User: The target is competence protein ComFB from Gammaproteobacteria: MVLRDTFMFEYEPTFSTDDLLNVSEVIVLSEIERLRQENHPDLPQTDIGLQDVAAIALNNMPPKYICSPIDKASPGEELRKEMDDLRRYARRQILKAIKRVKAHPHD
The starting binder is a nanobody: QVQLQESGGGLVEAGGSLRLSCLGSGLFADLLEVGWFRQAPGKEREFVASIILRGGRTNYADSVKGRFTISRDNAKNTVYLQMSSLKPEDTAVYYCAGFTTRSEIVWGQGTQVTVSS

Co-folded model of the target and the binder:
Amino acid sequence: MVLRDTFMFEYEPTFSTDDLLNVSEVIVLSEIERLRQENHPDLPQTDIGLQDVAAIALNNMPPKYICSPIDKASPGEELRKEMDDLRRYARRQILKAIKRVKAHPHD
Amino acid sequence: QVQLQESGGGLVEAGGSLRLSCLGSGLFADLLEVGWFRQAPGKEREFVASIILRGGRTNYADSVKGRFTISRDNAKNTVYLQMSSLKPEDTAVYYCAGFTTRSEIVWGQGTQVTVSS
């Protein structure tokens, strides 16, 4: 943490990005966690395998950035529909990533 | 589906400390942001603090800045509110709320905090 903060500070923007949230990233990670909780048989059980699945799926997602959603207290229907669409797409990308990771011999 | 359950409320003397917990069950990873709200008798529910779970960014109402700290422990699916230097005006039912990737807000059932003088 300390070494990272010291070096990374020189390359960070001068404005706050703390509220900037990529919803596509959270959706992919949430959907993978759901598959883990359901004991999906083809999902890798190692951190390396899970990271490979996540990376493949994330690289195929459109990004969707939003800022600090909870201070609104009343999310809009348009955002809900967009999140639903992103989740359906993420599910397909994750399944493709699982098959790719399973089919690629690495050892 | 994620469900939220608050705990840790009770009676405490002014100037004291109390730690509230918000335990998530089900798919905790579906939460984008978690916040604490409070409602005193006869008043509207008000924002207290929030944390964006991915990046850890926190926000606080002016009335609690410097006295309350929100934090998370992802391994335990829990968000905490550490309350210090409590005042009688902090007396309220405290609610945990989560904003999900389904663009919904999930509420807990609340926990009572009573600060005596």
């Amino acid at each position: 943490m300390v070494l990272r903060d010291t070096f990374m500070f020189e390359y960070e923007p001068t404005f706050s990005t703390d509220d900037l949230l990529n919803v596509s990233e959270v959706i992919v990670l949430s959907e993978i966690e759901r598959l883990r909780q359901e004991n999906h048989p083809d999902l890798p059980q190692t951190d390396i395998g899970l990271q490979d699945v996540a990376a493949i799926a994330l690289n195929n997602m459109p990004p969707k950035y939003i800022c600090s959603p909870i201070d609104k207290a009343s999310p809009g229907e348009e955002l809900r529909k967009e999140m639903d669409d992103l989740r359906r797409y993420a599910r397909r990308q994750i399944l493709k990533a699982i098959k790719r990771v399973k089919a690629h011999p690495h050892d | 589906q994620v469900q939220l359950q608050e705990s840790g409320g009770g009676l405490v003397e002014a100037g004291g400390s109390l730690r509230l917990s918000c335990l998530g069950s089900g798919l905790f990873a579906d939460l984008l942001e978690v916040g604490w709200f409070r409602q005193a008798p006869g008043k509207e529910r008000e924002f207290v603090a929030s944390i964006i779970l991915r990046g850890g960014r926190t926000n606080y109402a002016d009335s609690v800045k410097g006295r309350f700290t929100i934090s998370r422990d992802n391994a335990k699916n829990t968000v905490y509110l550490q309350m210090s230097s409590l005042k009688p005006e902090d007396t309220a039912v405290y609610y945990c709320a989560g904003f999900t990737t389904r663009s919904e807000i999930v509420w807990g059932q609340g926990t009572q905090v009573t600060v005596s003088s």
Where do they meet?

Expert: The nanobody covers the target's helical face around V26, S30, R34 and R87, plus the stretches T17 to L21 and S68 to P75. Numbering is sequential along each chain, without an antibody scheme. All structures and binding outcomes here are computed, not measured.

User: Up, down or flat: binding after the binder substitutions D30K+R102L?

Expert: Down, by prediction. Binder D30 hydrogen-bonds to target S30, while binder R102 lies against target R87, like charges together. The mutant has no reliable pose, so neither substitution can be blamed individually. The start remains the incumbent, the best so far.

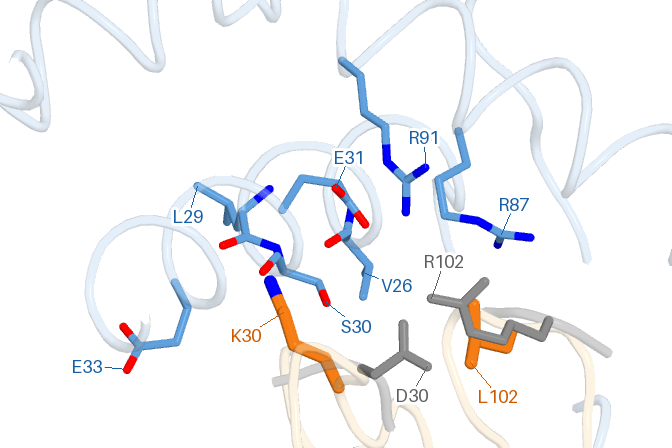
R102L and D30K overlaid on the earlier pose near target S30, R87 and R91, with old side chains gray, new ones orange and target residues blue. In every panel, a dashed line is a polar contact in that particular model; the discussion ignores those that don't recur across predictions.

User: Suppose L27Q+S103V were introduced. What would happen?

Expert: Binding would probably weaken. In CDR1, L27 rests against target E33 and R34; in CDR3, S103 meets target R80. Glutamine adds polarity and valine removes a hydroxyl, but no dependable pose shows which matters.

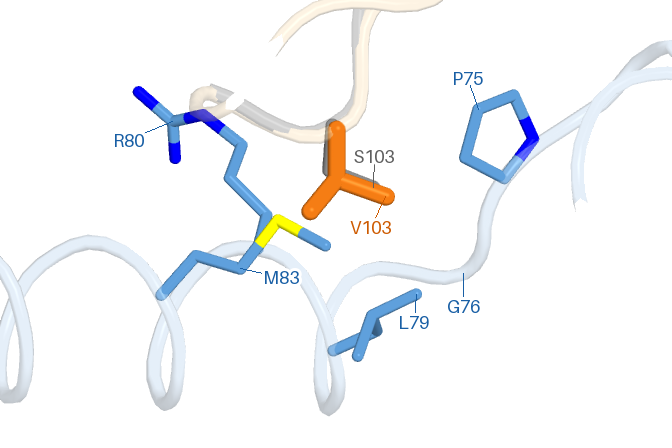
S103V overlaid on the earlier pose near target L79, R80 and M83.

User: Is the binder improved by D30V+L31I?

Expert: It appears not; predicted binding worsens. Valine cannot keep D30's side-chain hydrogen bond to target S30, a possible cost, while binder L31 only grazes target V26. The mutant's placement is uncertain.

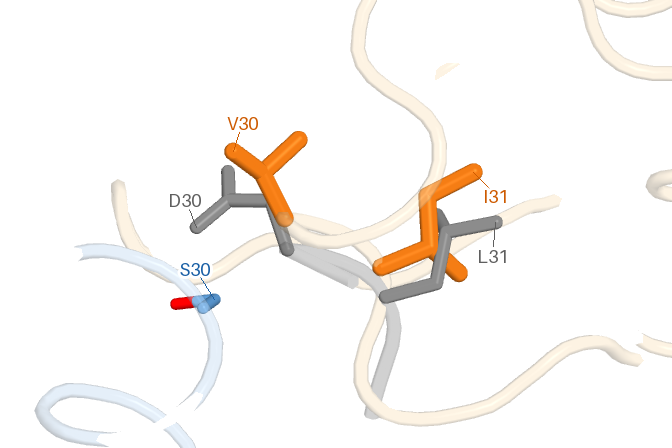
D30V and L31I with target S30.

User: Classify G35Y+N59G as affinity-enhancing, affinity-reducing or neutral.

Expert: Affinity-reducing in the model. Binder G35 brushes target I70, and binder N59 brushes target D19 and S68. With no settled pose, these faint contacts don't explain the loss.

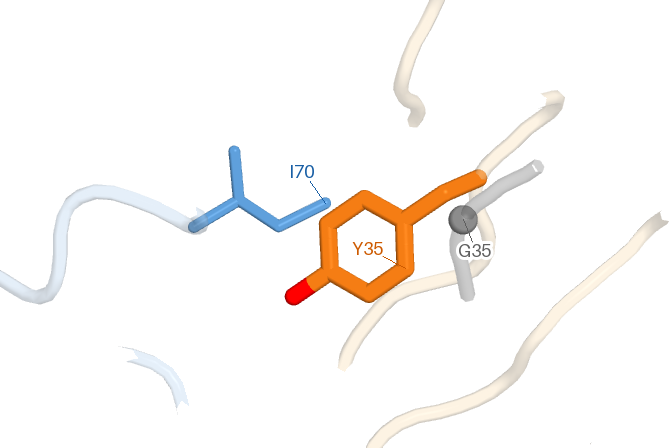
G35Y beside target I70.

User: What does D30W+I105V do to affinity?

Expert: It is predicted to lower it. A bulky ring replaces the aspartate bonded to target S30, and binder I105, lying against target A73 and P75, shortens. No clear pose separates the effects.

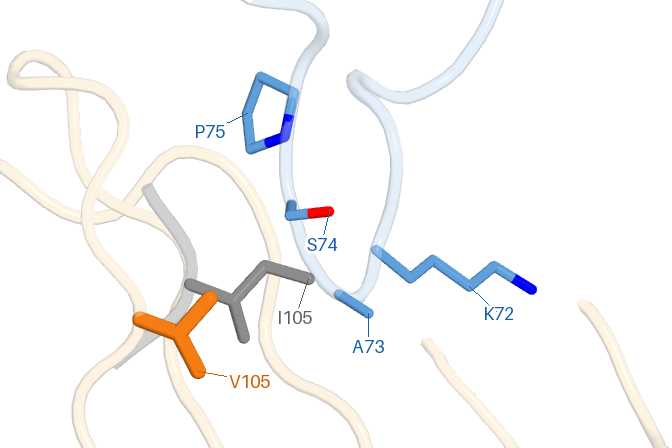
I105V beside target K72 to P75.

User: Up, down or flat after R57S?

Expert: Up, in the prediction. In CDR2, R57 forms salt bridges with target D18 and D19. Serine keeps touching D18 and hydrogen-bonds to D19, while binder I52 gains contact with target S68. A small polar group may fit this acidic loop more easily than a long charged one. This mutant becomes the incumbent.

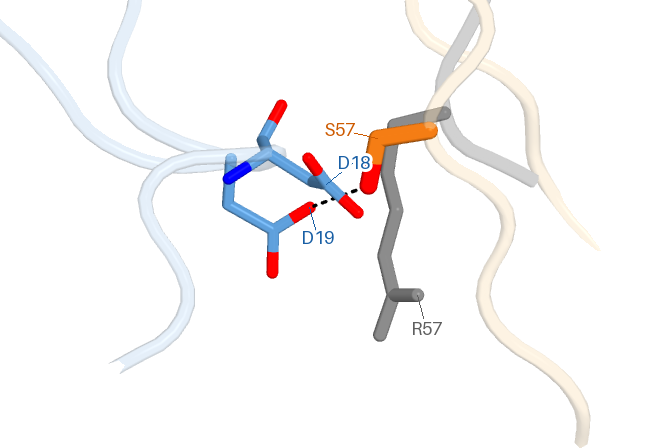
R57S with target D18 and D19.

User: Suppose T101R were added to that incumbent?

Expert: Binding would probably weaken greatly. In CDR3, T101 nestles against target V26 and I27 and hydrogen-bonds to target R87, partly through backbone. The mutant finds no reliable pose; arginine is plausibly too long here, and shares R87's charge.

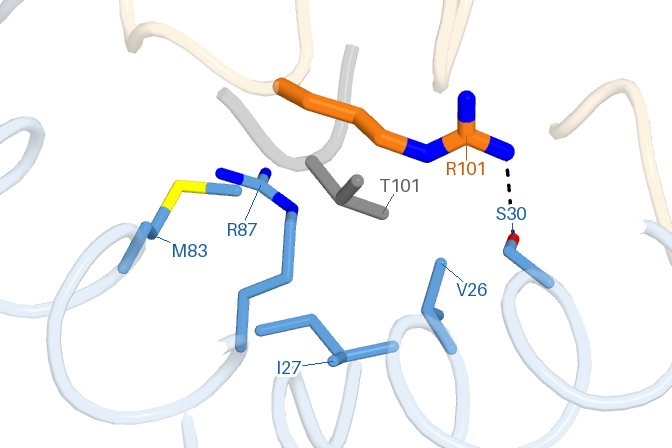
T101R among target V26, I27, M83 and R87.

User: Does S103L improve the incumbent?

Expert: It appears not; predicted binding is far worse. Binder S103 sits against target L79 and R80, and the mutant cannot be placed with confidence. Together with the earlier valine mutant, this suggests limited room or a need for polarity.

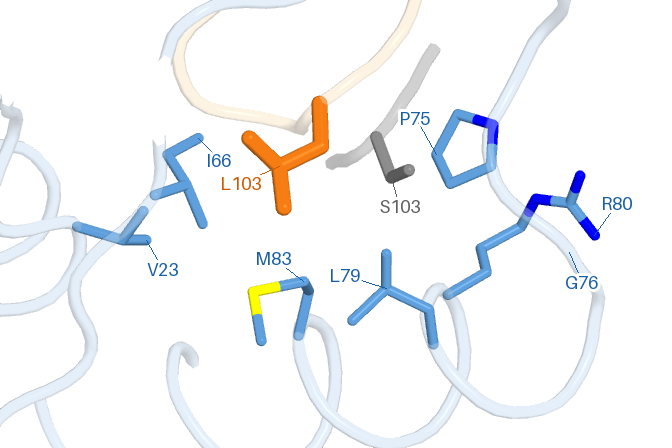
S103L near target L79, R80 and M83.

User: How would you classify L32E+G98R+I105V?

Expert: Strongly affinity-reducing, as modelled. Binder L32 contacts hydrophobic target L21 and V26, while binder G98 and I105 only skim target I70 and, for I105, K72 and P75. Burying either new charge could be costly, but no trustworthy pose identifies a cause.

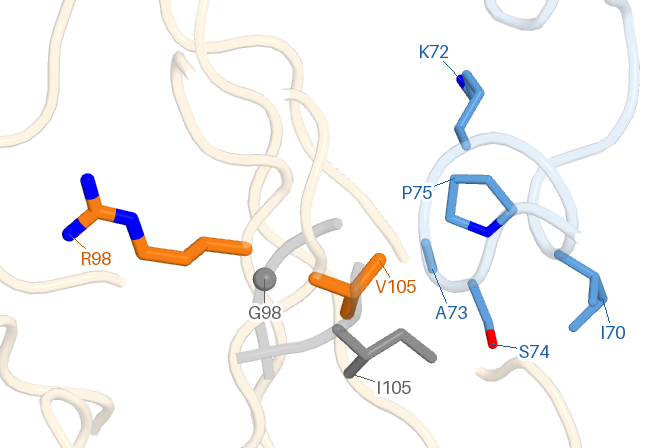
I105V and G98R near target I70 and P75.

User: What does E33I+N59F+T101M do to affinity?

Expert: It is expected to lower it sharply. Binder E33 hydrogen-bonds to target S68 and the backbone of target I70, which isoleucine's side chain cannot do. Binder N59 has no steady contact, and methionine lengthens position 101 beside target I27. The pose is unresolved, so any of them could contribute.

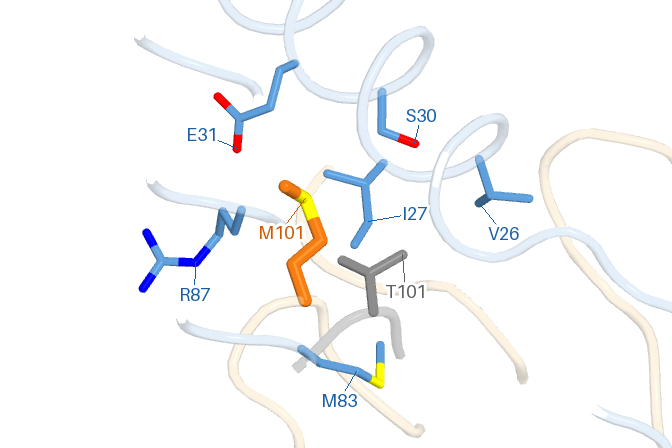
T101M among target V26, I27, M83 and R87.

User: Up, down or flat after T101E?

Expert: Far down, by prediction. Glutamate could in principle pair with target R87, yet no convincing pose emerges. Since both charges fare badly, the likelier problem is a long or charged side chain where threonine meets target V26 and I27.

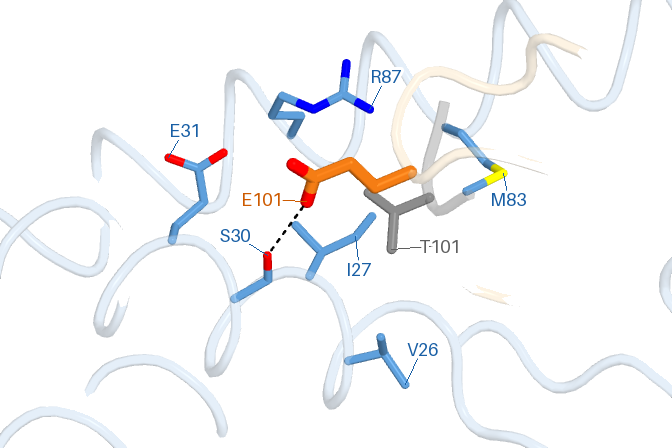
T101E near target V26, I27 and R87.

User: Suppose the incumbent took L32I+R54L+R102Y?

Expert: Binding would likely improve. Binder I32 keeps leucine's contacts with target L21 and V26. Binder L54 gives up a salt bridge with target E25 but lies against E25 and L29. Binder Y102 still leans on target R87, without the repulsion, and hydrogen-bonds to target R34. Charge relief and added hydrophobic contact may outweigh the losses, which include binder S57's bond to target D19. All three carry forward, with the credit undivided.

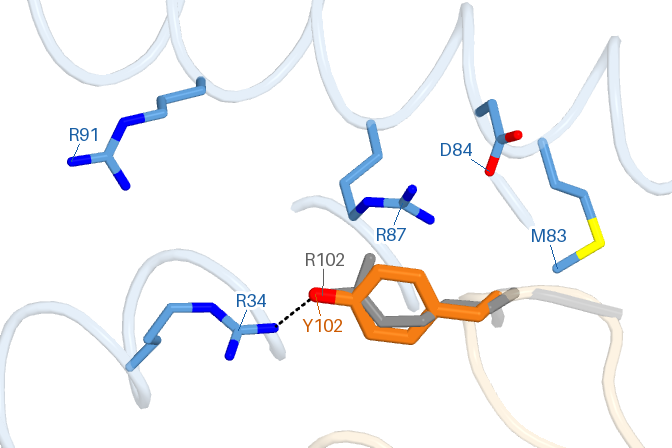
R102Y with target R34, R87 and R91.

User: Is the new incumbent improved by G55K+T101V?

Expert: It appears so in the model. Binder G55 has no lasting contact, whereas lysine hydrogen-bonds to the target backbone at T17, D18 and L20 and touches L21. Binder V101 keeps threonine's contact with target I27 and its backbone bond to R87, and now rests against R87 too. Valine has threonine's compact, branched shape, which may be what this spot needs. Both are kept, though neither is isolated.

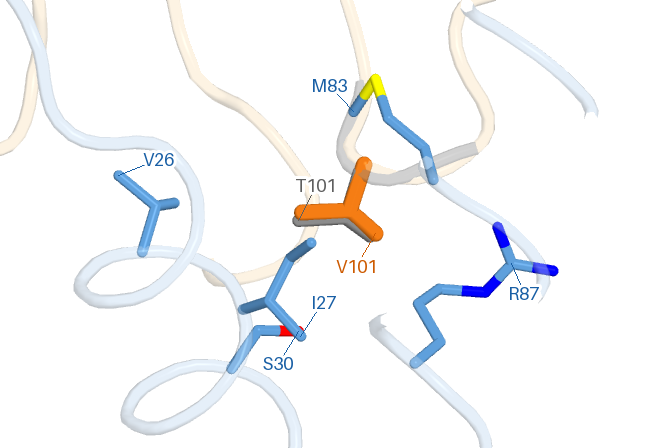
T101V among target V26, I27 and R87.

User: Classify D30N+T100F+V101K.

Expert: Strongly affinity-reducing, by prediction. In the incumbent, D30 bonds to target S30 and forms a salt bridge with target R34, which neutral asparagine cannot. Binder T100 just grazes target M83, and lysine again puts length and charge beside target I27 and R87. With no secure pose, these remain suspects only.

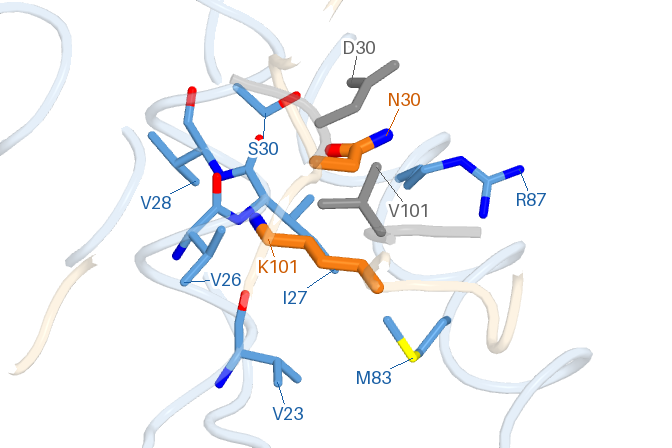
V101K and D30N overlaid on the earlier pose near target I27, S30 and R87.

User: What does I52L+I105T do to affinity?

Expert: It is predicted to raise it. Binder L52 keeps contact with target D19 but loses L21, and T105 gives up isoleucine's contact with target P75. Elsewhere, binder F37 reaches target D71 and binder K55 meets target D18, while the contacts of binder D30 with target S30 and binder F99 with target M83 disappear. These trades don't clearly explain the gain. The mutant becomes the incumbent.

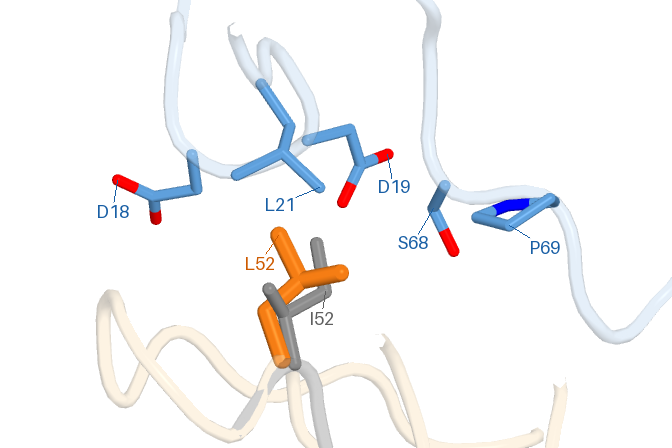
I52L near target D19, L21 and S68.

User: Up, down or flat after A29S+G35I+Y102R?

Expert: Far down, as computed. Binder S29 keeps alanine's contact with target E33 but loses S30, and binder I35 meets target P69 where glycine only brushed I70. Binder R102 drops tyrosine's hydrogen bond and brings positive charge near target R34 and R87. Binder L27 also loses its contacts, and binder E33 trades its bond to target S68 for a salt bridge with K72. Repulsion is a plausible contributor, though not isolated. The incumbent stays.

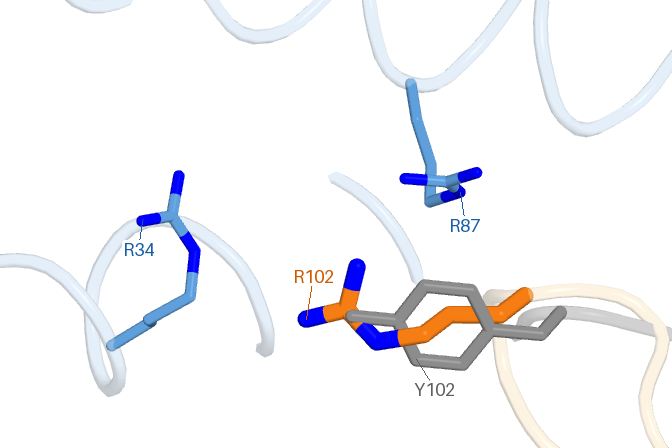
Y102R with target R34 and R87.

User: Which design is best overall?

Expert: The incumbent, carrying L32I+I52L+R54L+G55K+R57S+T101V+R102Y+I105T. It has a confidently modelled interface and is predicted to bind far better than the start: QVQLQESGGGLVEAGGSLRLSCLGSGLFADLIEVGWFRQAPGKEREFVASILLLKGSTNYADSVKGRFTISRDNAKNTVYLQMSSLKPEDTAVYYCAGFTVYSETVWGQGTQVTVSS

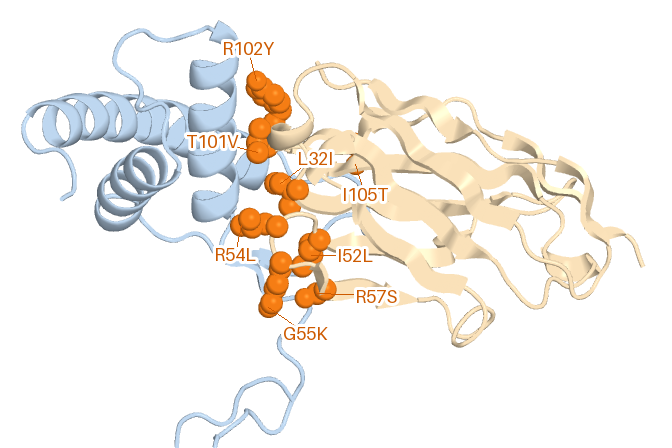
The final complex, with the target pale blue, the binder pale orange and side chains that differ from the start as orange spheres.

User: What does this target want from a binder?

Expert: In CDR3, the predictions favor a compact, branched residue at 101 against target I27 and R87, tyrosine at 102 between target R34 and R87, and small serine at 103 by target R80 and M83. In CDR2, they favor leucine at 54 over target V26 and L29, lysine at 55 reaching the target's backbone at T17 and L20, and serine at 57 beside target D18.

The best model also keeps binder D30 paired with target R34 and binder E33 bonded to target S68 and I70. Hydrophobic binder residues supply the remaining cover: L27 and A29 by target E33, I32 on target V26, F99 on target P69 and P75, and framework F37 and F47 by target D71.

The clearest things to avoid are long or charged side chains at binder position 101 and leucine at 103. Positive charge at 102, filling in G35 and replacing D30 also look unfavorable, but those inferences rest on combined substitutions.